Engineer: The target is the anti-sigma factor antagonist from Actinomycetes.

Target sequence: MTPDADDRAPNPTEEKAADPLRHVPPPANSHARTRRCGPFTVVEVLGEIDLATAVFAAEHLDAATARPEPDVLVDLRRVDFFDCSGLRVLCRAETRARDRGGRLRIVSDAPRIRRLLRGAGLLDRFAPLAGIPGEDGDAP

Starting binder: SKEEEEALDLVIEVAEEVYESLEDEDKKEEMQEMIDEFKLMRELGIYNNPFVKFVVTFTKKGYSKKAIKDELASLFYEILQ

A model of the two together, with the target as the first chain:
């Protein structure tokens, strides 16, 4: 008899629902901050995202996509610079969200972001939203 | 320019290296289509794409060829999903 189930010790918390505290977003850093917005997890990206700094946005995106069925909005409206390193991080996060049954979309109305996506062949994958659905935060 | 030519040559080099490392035939086909487009751009002297811009920018900033190639390869893998 294999002991595979024998230490079945059904721990009293065996049916463990996802604990919301387990998905507490990382503290804001110089390039990203995360908040809940209704059903969405919003990751606001700021500053310059390049080869040296993409890791700071990736930290927040990895956390945002680590839950089941994530519904993530990456807000690029305040980013000052965004290049292929940013695209790599977006693609990784989108794949992670999709693999968990969720989705990841971006928010931008900047022509430069649209051109970057088009030039990399990613415009269909990341067709930008003009704003966050149902929210117009006025935090200057 | 010569910088842009060299940059696109590096983009193609990395794309071909990624192609050879792939096992999924659909991903290989998608990578081949990108390579064909890069080579056509090279033949036509067209360098206005984000991969060339990335290489030129970070070469001028003093990043090593290895760091730039590693980032490009990672990006191609992520584009292919």
């Amino acid at each position: 008899m294999t002991p595979d189930a024998d230490d079945r010790a059904p721990n009293p918390t065996e049916e463990k629902a996802a604990d919301p505290l387990r998905h507490v977003p990382p503290p804001a850093n110089s390039h990203a901050r995360t908040r809940r917005c209704g059903p969405f997890t919003v990751v606001e990206v700021l500053g310059e995202i390049d080869l040296a700094t993409a890791v700071f946005a990736a930290e927040h995106l990895d956390a945002a996509t680590a839950r089941p069925e994530p519904d993530v909005l990456v807000d690029l409206r305040r980013v000052d610079f965004f290049d292929c390193s940013g695209l790599r991080v977006l693609c990784r996060a989108e794949t992670r969200a999709r693999d968990r049954g969720g989705r990841l979309r971006i928010v931008s109305d900047a022509p430069r972001i649209r051109r970057l996506l088009r030039g990399a062949g990613l415009l269909d994958r990341f067709a930008p939203l003009a704003g966050i659905p149902g929210e117009d935060g006025d935090a200057p | 320019s010569k910088e842009e030519e060299e940059a696109l040559d590096l983009v193609i080099e990395v794309a071909e290296e990624v192609y050879e490392s792939l096992e999924d035939e659909d991903k290989k086909e998608e990578m081949q289509e990108m390579i064909d487009e890069f080579k056509l751009m090279r033949e036509l002297g067209i360098y206005n794409n984000p991969f060339v811009k990335f290489v030129v920018t970070f070469t001028k900033k003093g990043y090593s060829k290895k760091a730039i190639k590693d980032e490009l390869a990672s990006l191609f893998y992520e584009i292919l999903q």

Analyst: Every structure and binding effect discussed here is a computational prediction, not a measurement.

Engineer: Is predicted binding to the target preserved, improved, or reduced following G45L?

Analyst: Improved, so this mutant becomes the incumbent. Position 45 lies in a binder loop, where neither glycine nor leucine keeps a steady contact with the target. Leucine restricts the backbone more than glycine does, but the contacts don't explain the gain.

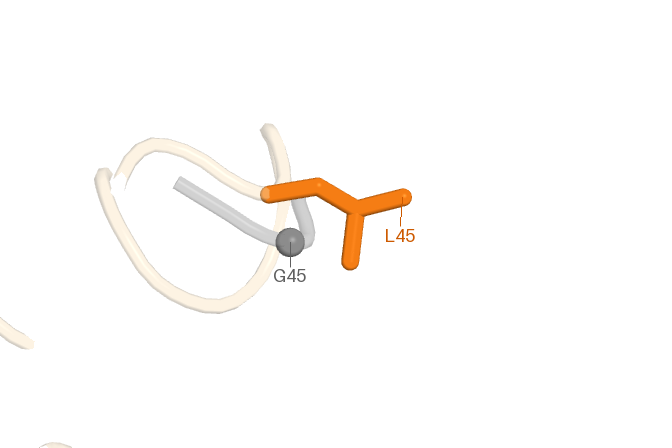
G45L in close-up, with the old side chain gray and the new one orange; target residues, blue in these views, are too distant to appear. The close-ups each come from a single predicted structure, whose polar contacts are dashed; the text follows the consensus of the predictions, so the two can differ.

Engineer: Might adding E3K be expected to make binding poorer?

Analyst: No; it should bind better, and E3K joins G45L in the incumbent. The mutation reverses a charge in the binder's first helix, with no lasting target contact before or after. Elsewhere, binder Glu78 stops resting against target Arg88, which offers no clear reason for the improvement.

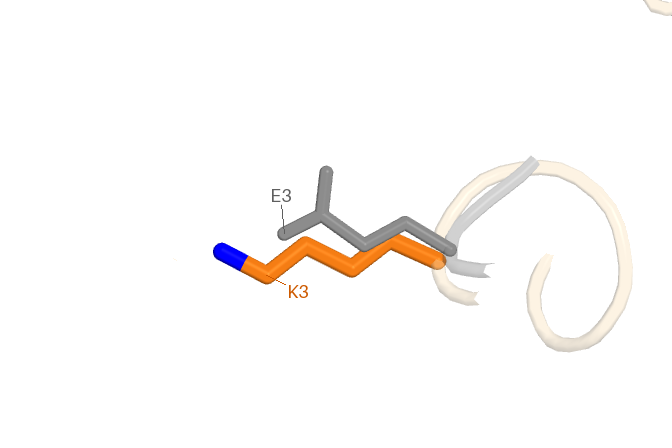
E3K, with no target residue near enough to draw.

Engineer: What's the predicted binding outcome of K28A?

Analyst: No meaningful shift, so the incumbent stands. Neither lysine nor alanine at this spot in the binder's second helix engages the target, and the long, charged side chain seems dispensable.

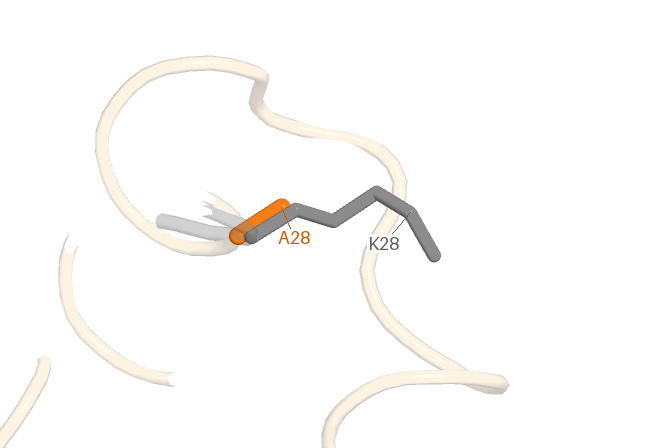
K28A, with no target residue in range.

Engineer: Tell me whether P50E affects how the binder binds the target.

Analyst: It seems to: predicted binding weakens sharply. Pro50, in the binder's third helix, nestles against target Leu116, Gly119 and Ala120. Glutamate keeps only Leu116. That patch is nonpolar, so it probably suits a compact hydrocarbon ring much better than a flexible, charged chain.

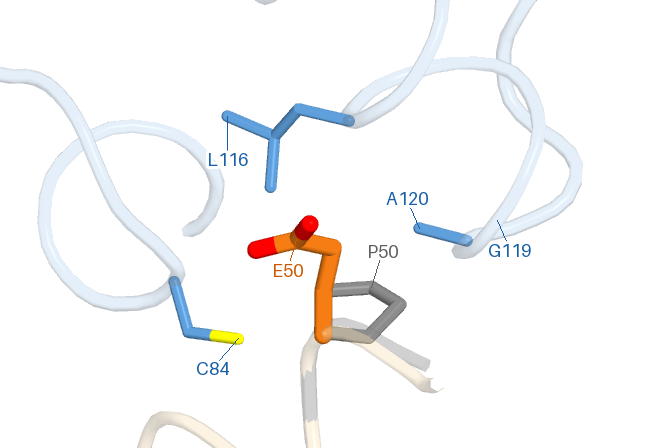
P50E beside target Cys84, Leu116, Gly119 and Ala120.

Engineer: If F54T were made, would modelled binding suffer?

Analyst: Yes, it would. Phe54, also in the binder's third helix, lies against target Leu51 and Cys84, whereas threonine reaches only Cys84. Binder Phe58 also loses target Asp50, while binder Glu78 regains target Arg88. The smaller, more polar side chain likely covers too little of this hydrophobic surface.

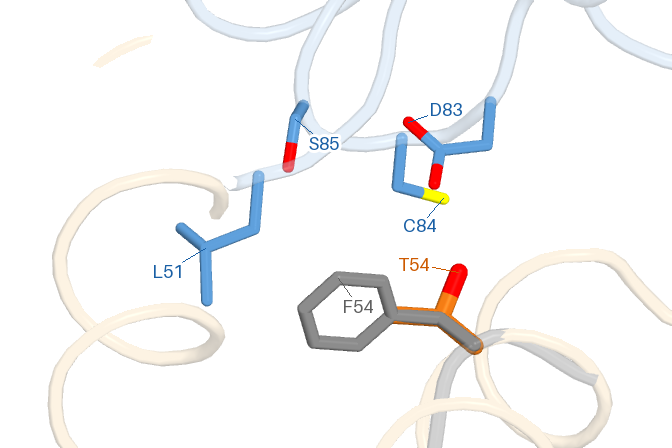
F54T with target Leu51, Asp83, Cys84 and Ser85.

Engineer: Compare the P50S mutant with the incumbent: which is predicted to bind more tightly?

Analyst: The incumbent, by a wide margin. Serine hydrogen-bonds to the backbone of target Leu116, touches target Gly119 and forms a backbone-to-backbone hydrogen bond with it, but loses proline's nonpolar contact with Leu116 and Ala120. The new bonds apparently cannot replace the ring's fit and rigidity.

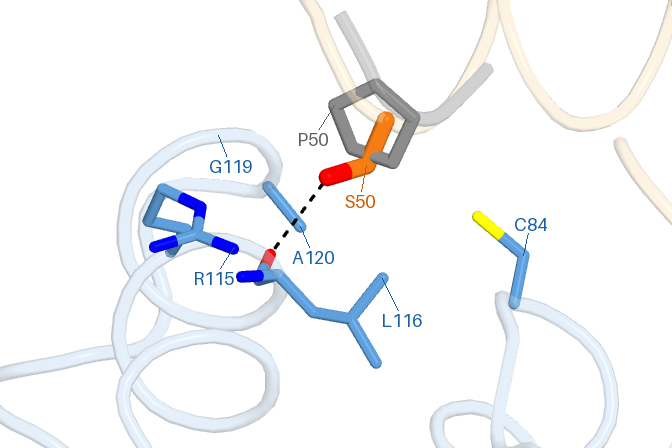
P50S among target Cys84, Arg115, Leu116, Gly119 and Ala120.

Engineer: Does F58K preserve, improve, or reduce predicted binding?

Analyst: It reduces it greatly. Phe58, in the binder's third helix, rests on target Asp50 and Leu51. Lysine might seem a natural partner for that aspartate, but the mutant yields no reliable bound arrangement, so its contacts can't be read. A long, charged chain may sit badly beside Leu51.

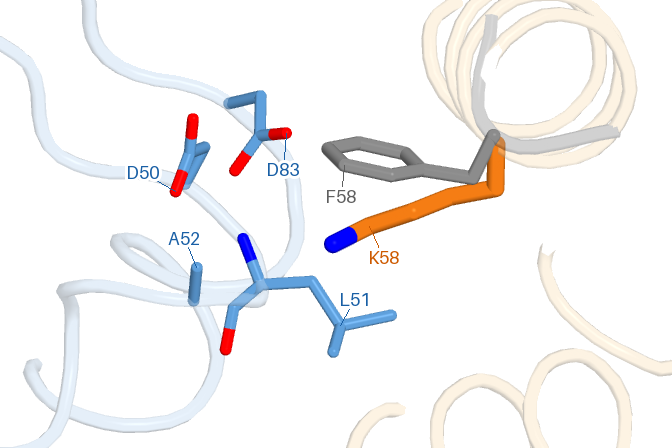
F58K laid onto the earlier design's pose, near target Asp50, Leu51, Ala52 and Asp83.

Engineer: Might the Q81Y mutant be expected to bind more poorly?

Analyst: Yes, poorer binding is expected. Gln81, the binder's last residue, leans on target Thr95. Tyrosine gives that up and instead hydrogen-bonds through its backbone to target Arg98. That bond doesn't use the ring, so the extra bulk may bring nothing to offset the lost contact.

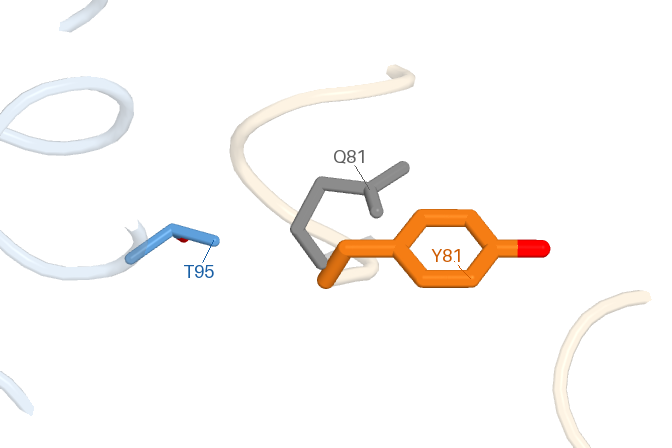
Q81Y next to target Thr95.

Engineer: What's the computed binding outcome of L75I?

Analyst: Little change, and leucine stays. Leu75, in the binder's fourth helix, fits against target Cys84, Leu87 and Arg88; isoleucine trades Leu87 for Ser85. Binder Glu78 picks up target Arg88 but loses its backbone hydrogen bond to target Arg125. The site appears to tolerate a differently branched aliphatic residue of the same size.

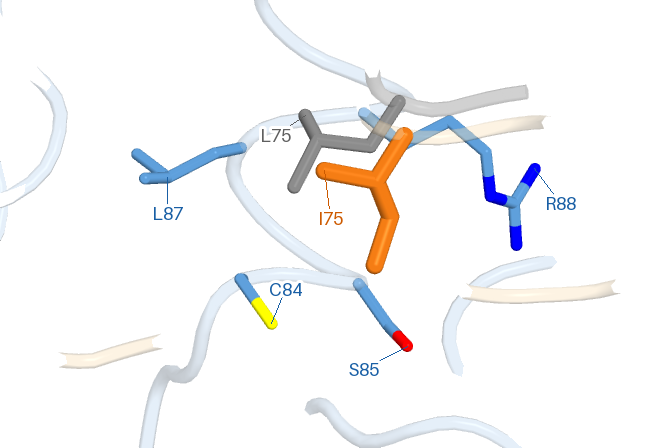
L75I with target Cys84, Ser85, Leu87 and Arg88.

Engineer: Tell me whether E78I affects binding.

Analyst: It seems to: modelled binding falls steeply. Glu78, in the binder's fourth helix, lies along target Arg92, with its backbone hydrogen-bonded to target Arg125. Isoleucine keeps that bond but leaves Arg92 for target Arg88 and Cys91. Binder Ser74 gains a hydrogen bond to Arg88, yet binder Glu71 loses its bond to target Ser85, and binder Phe54 and Phe58 lose target Leu51 and Asp50, respectively. A short, branched side chain may unsettle how the whole binder sits.

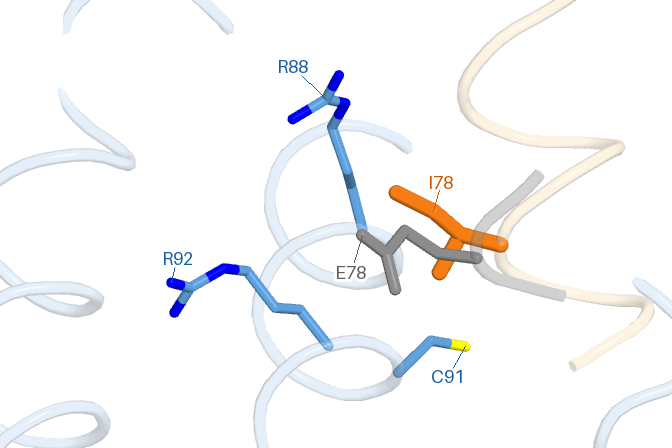
E78I near target Arg88, Cys91 and Arg92.

Engineer: If P50Y were made, would predicted binding suffer?

Analyst: Yes, severely. Tyrosine keeps target Leu116 but abandons Gly119 and Ala120, reaching over to target Asp83, Cys84 and Leu87 and hydrogen-bonding to the backbone of Asp83 and Cys84. Meanwhile binder Phe51 loses target Cys84, and binder Phe54 loses target Leu51. The large ring seems to intrude on its neighbours. As with glutamate and serine, proline's snug fit is probably what is missing.

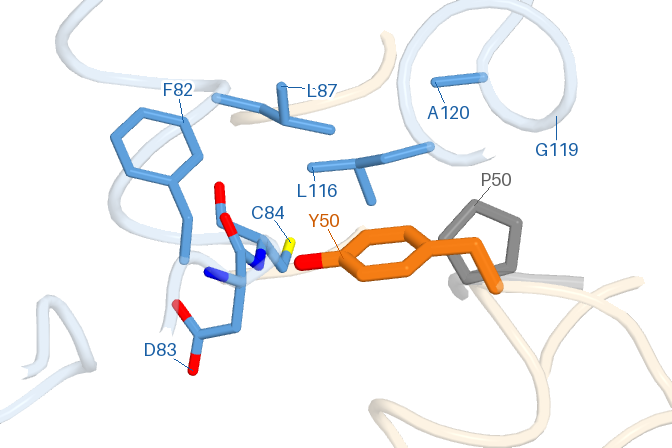
P50Y with target residues including Asp83, Cys84, Leu87, Leu116, Gly119 and Ala120.

Engineer: Between the E78D mutant and the incumbent, which should bind more tightly?

Analyst: The incumbent is predicted to, and by a lot. Aspartate retains the charge, the contact with target Arg92 and the backbone bond to target Arg125, though binder Phe54 slips off target Leu51. These contacts hardly explain so large a drop. Aspartate's shorter reach and weaker preference for helices may matter; charge alone seems insufficient.

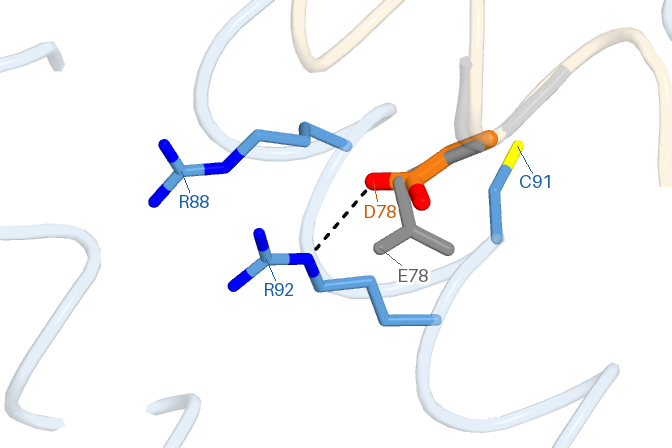
E78D near target Arg88, Cys91 and Arg92.

Engineer: Is modelled binding preserved, improved, or reduced following E71R?

Analyst: Reduced, drastically. Glu71, in the binder's fourth helix, touches target Leu51 and Arg88, hydrogen-bonds to target Ser85 and forms a salt bridge with Arg88. With arginine, no trustworthy complex emerges. The likely cause is that a positive charge now faces Arg88, turning attraction into repulsion.

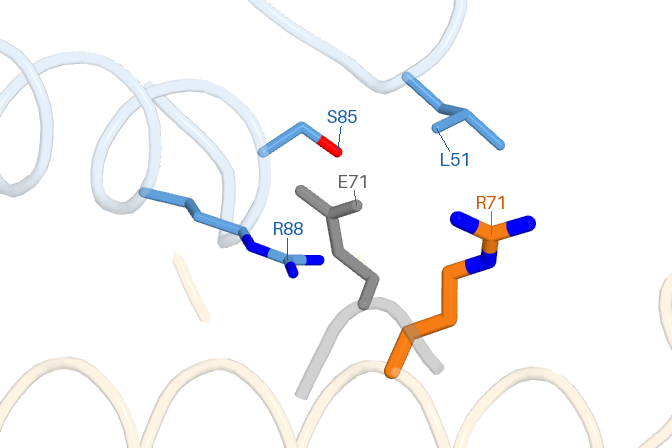
E71R with target Leu51, Ser85 and Arg88.

Engineer: Would you expect the L75Y mutant to bind more poorly?

Analyst: Yes, far poorer binding is expected. Tyrosine keeps target Leu87 and Arg88 but loses Cys84. Binder Glu78 gives up its backbone bond to target Arg125, instead touching Arg88 and bonding to the backbone of target Arg92. Binder Ile79 moves from target Leu122 to Cys91. Since isoleucine is tolerated at position 75, the bulky, polar-tipped ring probably overfills the site and displaces the end of the helix.

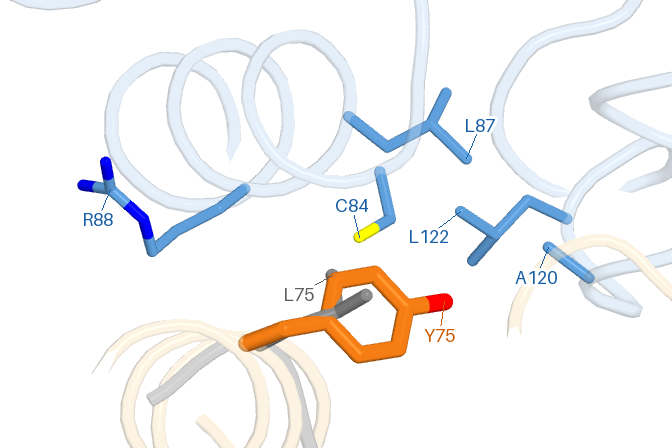
L75Y among target Cys84, Leu87, Arg88, Ala120 and Leu122.

Engineer: What's the predicted outcome of S74M?

Analyst: No appreciable shift, so it isn't kept. Ser74, in the binder's fourth helix, only grazes target Arg88. Methionine settles against that arginine, but binder Glu71 loses touch with target Leu51. The gain and loss may simply cancel.

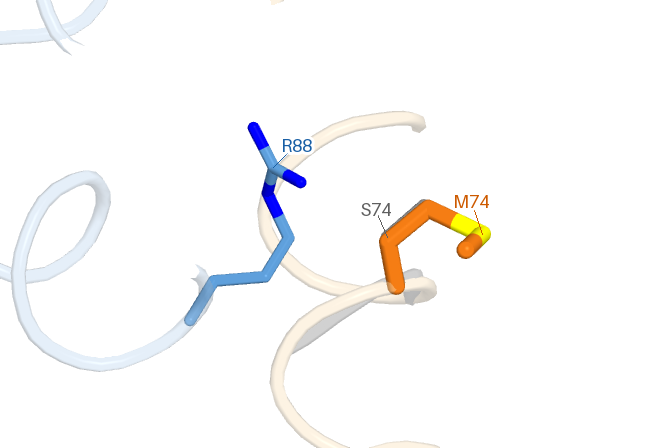
S74M beside target Arg88.

Engineer: Tell me whether F58N affects how the binder binds.

Analyst: It seems to: predicted binding improves, and this mutant becomes the incumbent. Asparagine keeps phenylalanine's contact with target Leu51 and drops the one with target Asp50. Binder Phe54 shifts from Leu51 to target Asp83, and binder Ser74 now rests on target Arg88. A small, neutral, polar residue may suit this border between acidic and hydrophobic surface better than either an aromatic ring or the long, charged lysine.

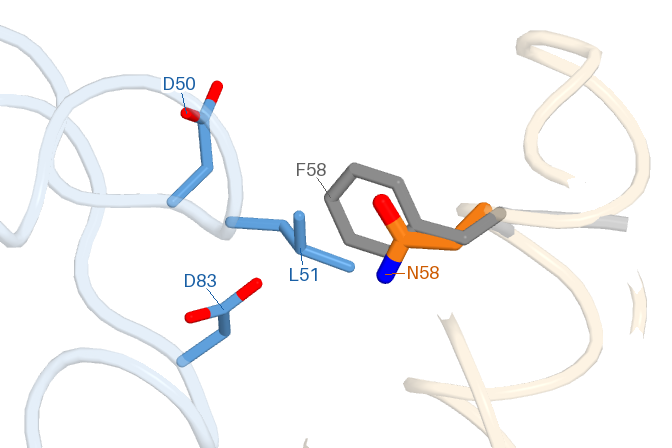
F58N with target Asp50, Leu51 and Asp83.

Engineer: If E78Y were made on that incumbent, would modelled binding suffer?

Analyst: No, it would hold steady, and glutamate stays. Tyrosine preserves the contact with target Arg92 and the backbone bond to target Arg125, adding a hydrogen bond to Arg92 and contact with target Cys91. Negative charge thus appears optional. Glutamate and tyrosine both offer a polar tip on a longer side chain, which isoleucine and aspartate lack, although those mutants predate F58N.

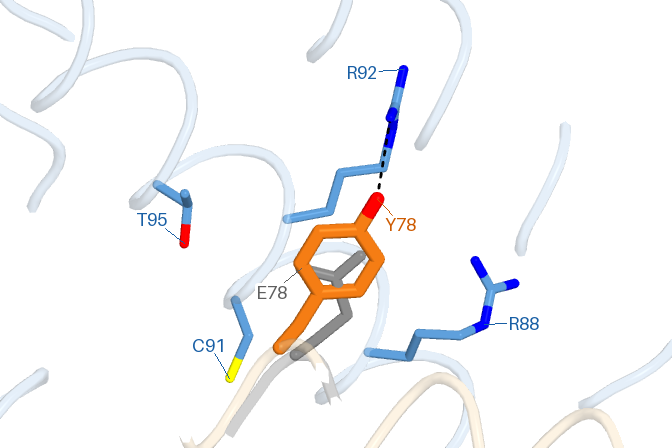
E78Y with target Arg88, Cys91, Arg92 and Thr95.

Engineer: Compare the F51P mutant with the incumbent: which is expected to bind more tightly?

Analyst: The incumbent, by far. Phe51, in the binder's third helix, covers target Cys84 and Ala120. Proline loses both, leaving a backbone hydrogen bond to target Arg115, and the binder shifts position. Binder Pro50 comes off target Leu116, Gly119 and Ala120, while binder Met41 and Phe54 move onto Gly119, with Phe54 also reaching Ala120. Losing the aromatic ring and constraining the backbone could both contribute.

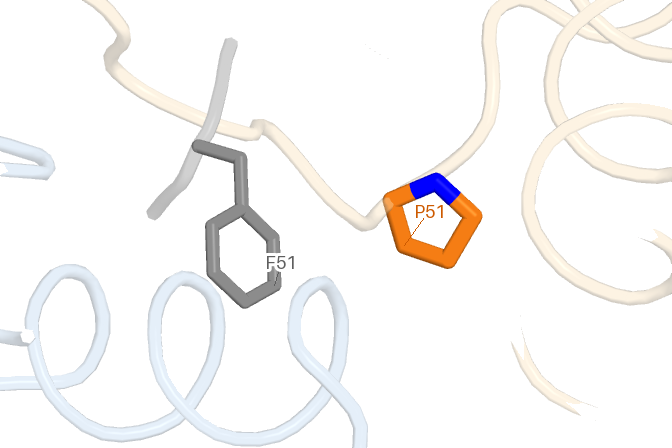
F51P with the old binder laid onto the new pose, and no target residue close enough to draw.

Engineer: Is predicted binding preserved, improved, or reduced following A67M?

Analyst: Preserved, and the incumbent is unchanged. Ala67, in the binder's fourth helix, merely brushes target Leu51, and methionine does no more. The added length apparently finds nothing to grip.

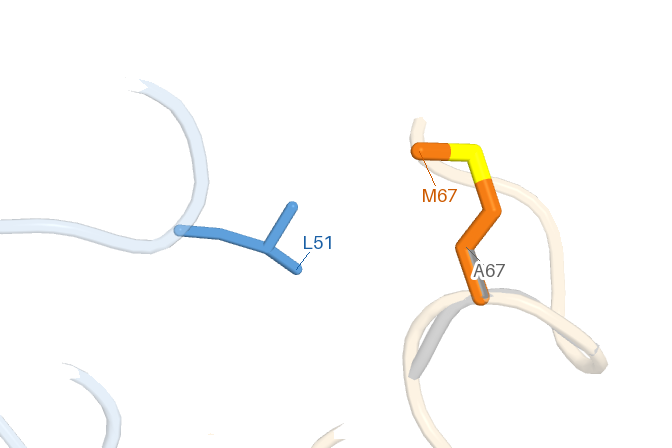
A67M near target Leu51.

Engineer: Which design comes out best overall?

Analyst: The one carrying E3K, G45L and F58N. It is predicted to bind far better than the starting binder, and its modelled interface is a confident one.

Final binder: SKKEEEALDLVIEVAEEVYESLEDEDKKEEMQEMIDEFKLMRELLIYNNPFVKFVVTNTKKGYSKKAIKDELASLFYEILQ

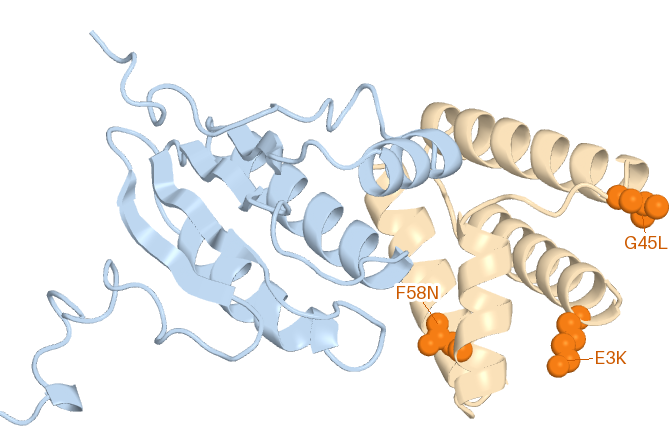
The whole final complex, with the target pale blue, the binder pale orange and the side chains that differ from the start as orange spheres.

Engineer: So what does this target want from a binder?

Analyst: The predictions favor a closely fitted nonpolar core presented by the binder's third and fourth helices. They favor proline at binder position 50 against target Leu116, Gly119 and Ala120, with phenylalanines at 51 and 54 around target Cys84. Position 75 suits a medium aliphatic residue, leucine or isoleucine, between target Cys84 and Arg88. Binder Ile79 against target Leu122 and binder Tyr63 against target Leu51 extend the interface, though no mutation tests them.

Around that core, they favor glutamate at binder position 71, paired with target Arg88 and Ser85, and a long, polar-tipped residue such as glutamate or tyrosine at 78, along target Arg92. Position 58 does best with small, neutral asparagine beside target Leu51, and in the final model binder Lys61 forms a salt bridge with target Asp50. Glutamine is preferred to tyrosine at the binder's end. Binder positions 28, 67 and 74 tolerate the mutations tried, while Lys3 and Leu45 help for reasons the contacts don't reveal.

The predictions argue against replacing binder Pro50, putting proline at 51, shrinking 54 to threonine, placing positive charge at 58 or 71, crowding 75 with an aromatic ring, or using a short side chain at 78. New hydrogen bonds are no guarantee of better predicted binding when they come at the cost of the existing fit.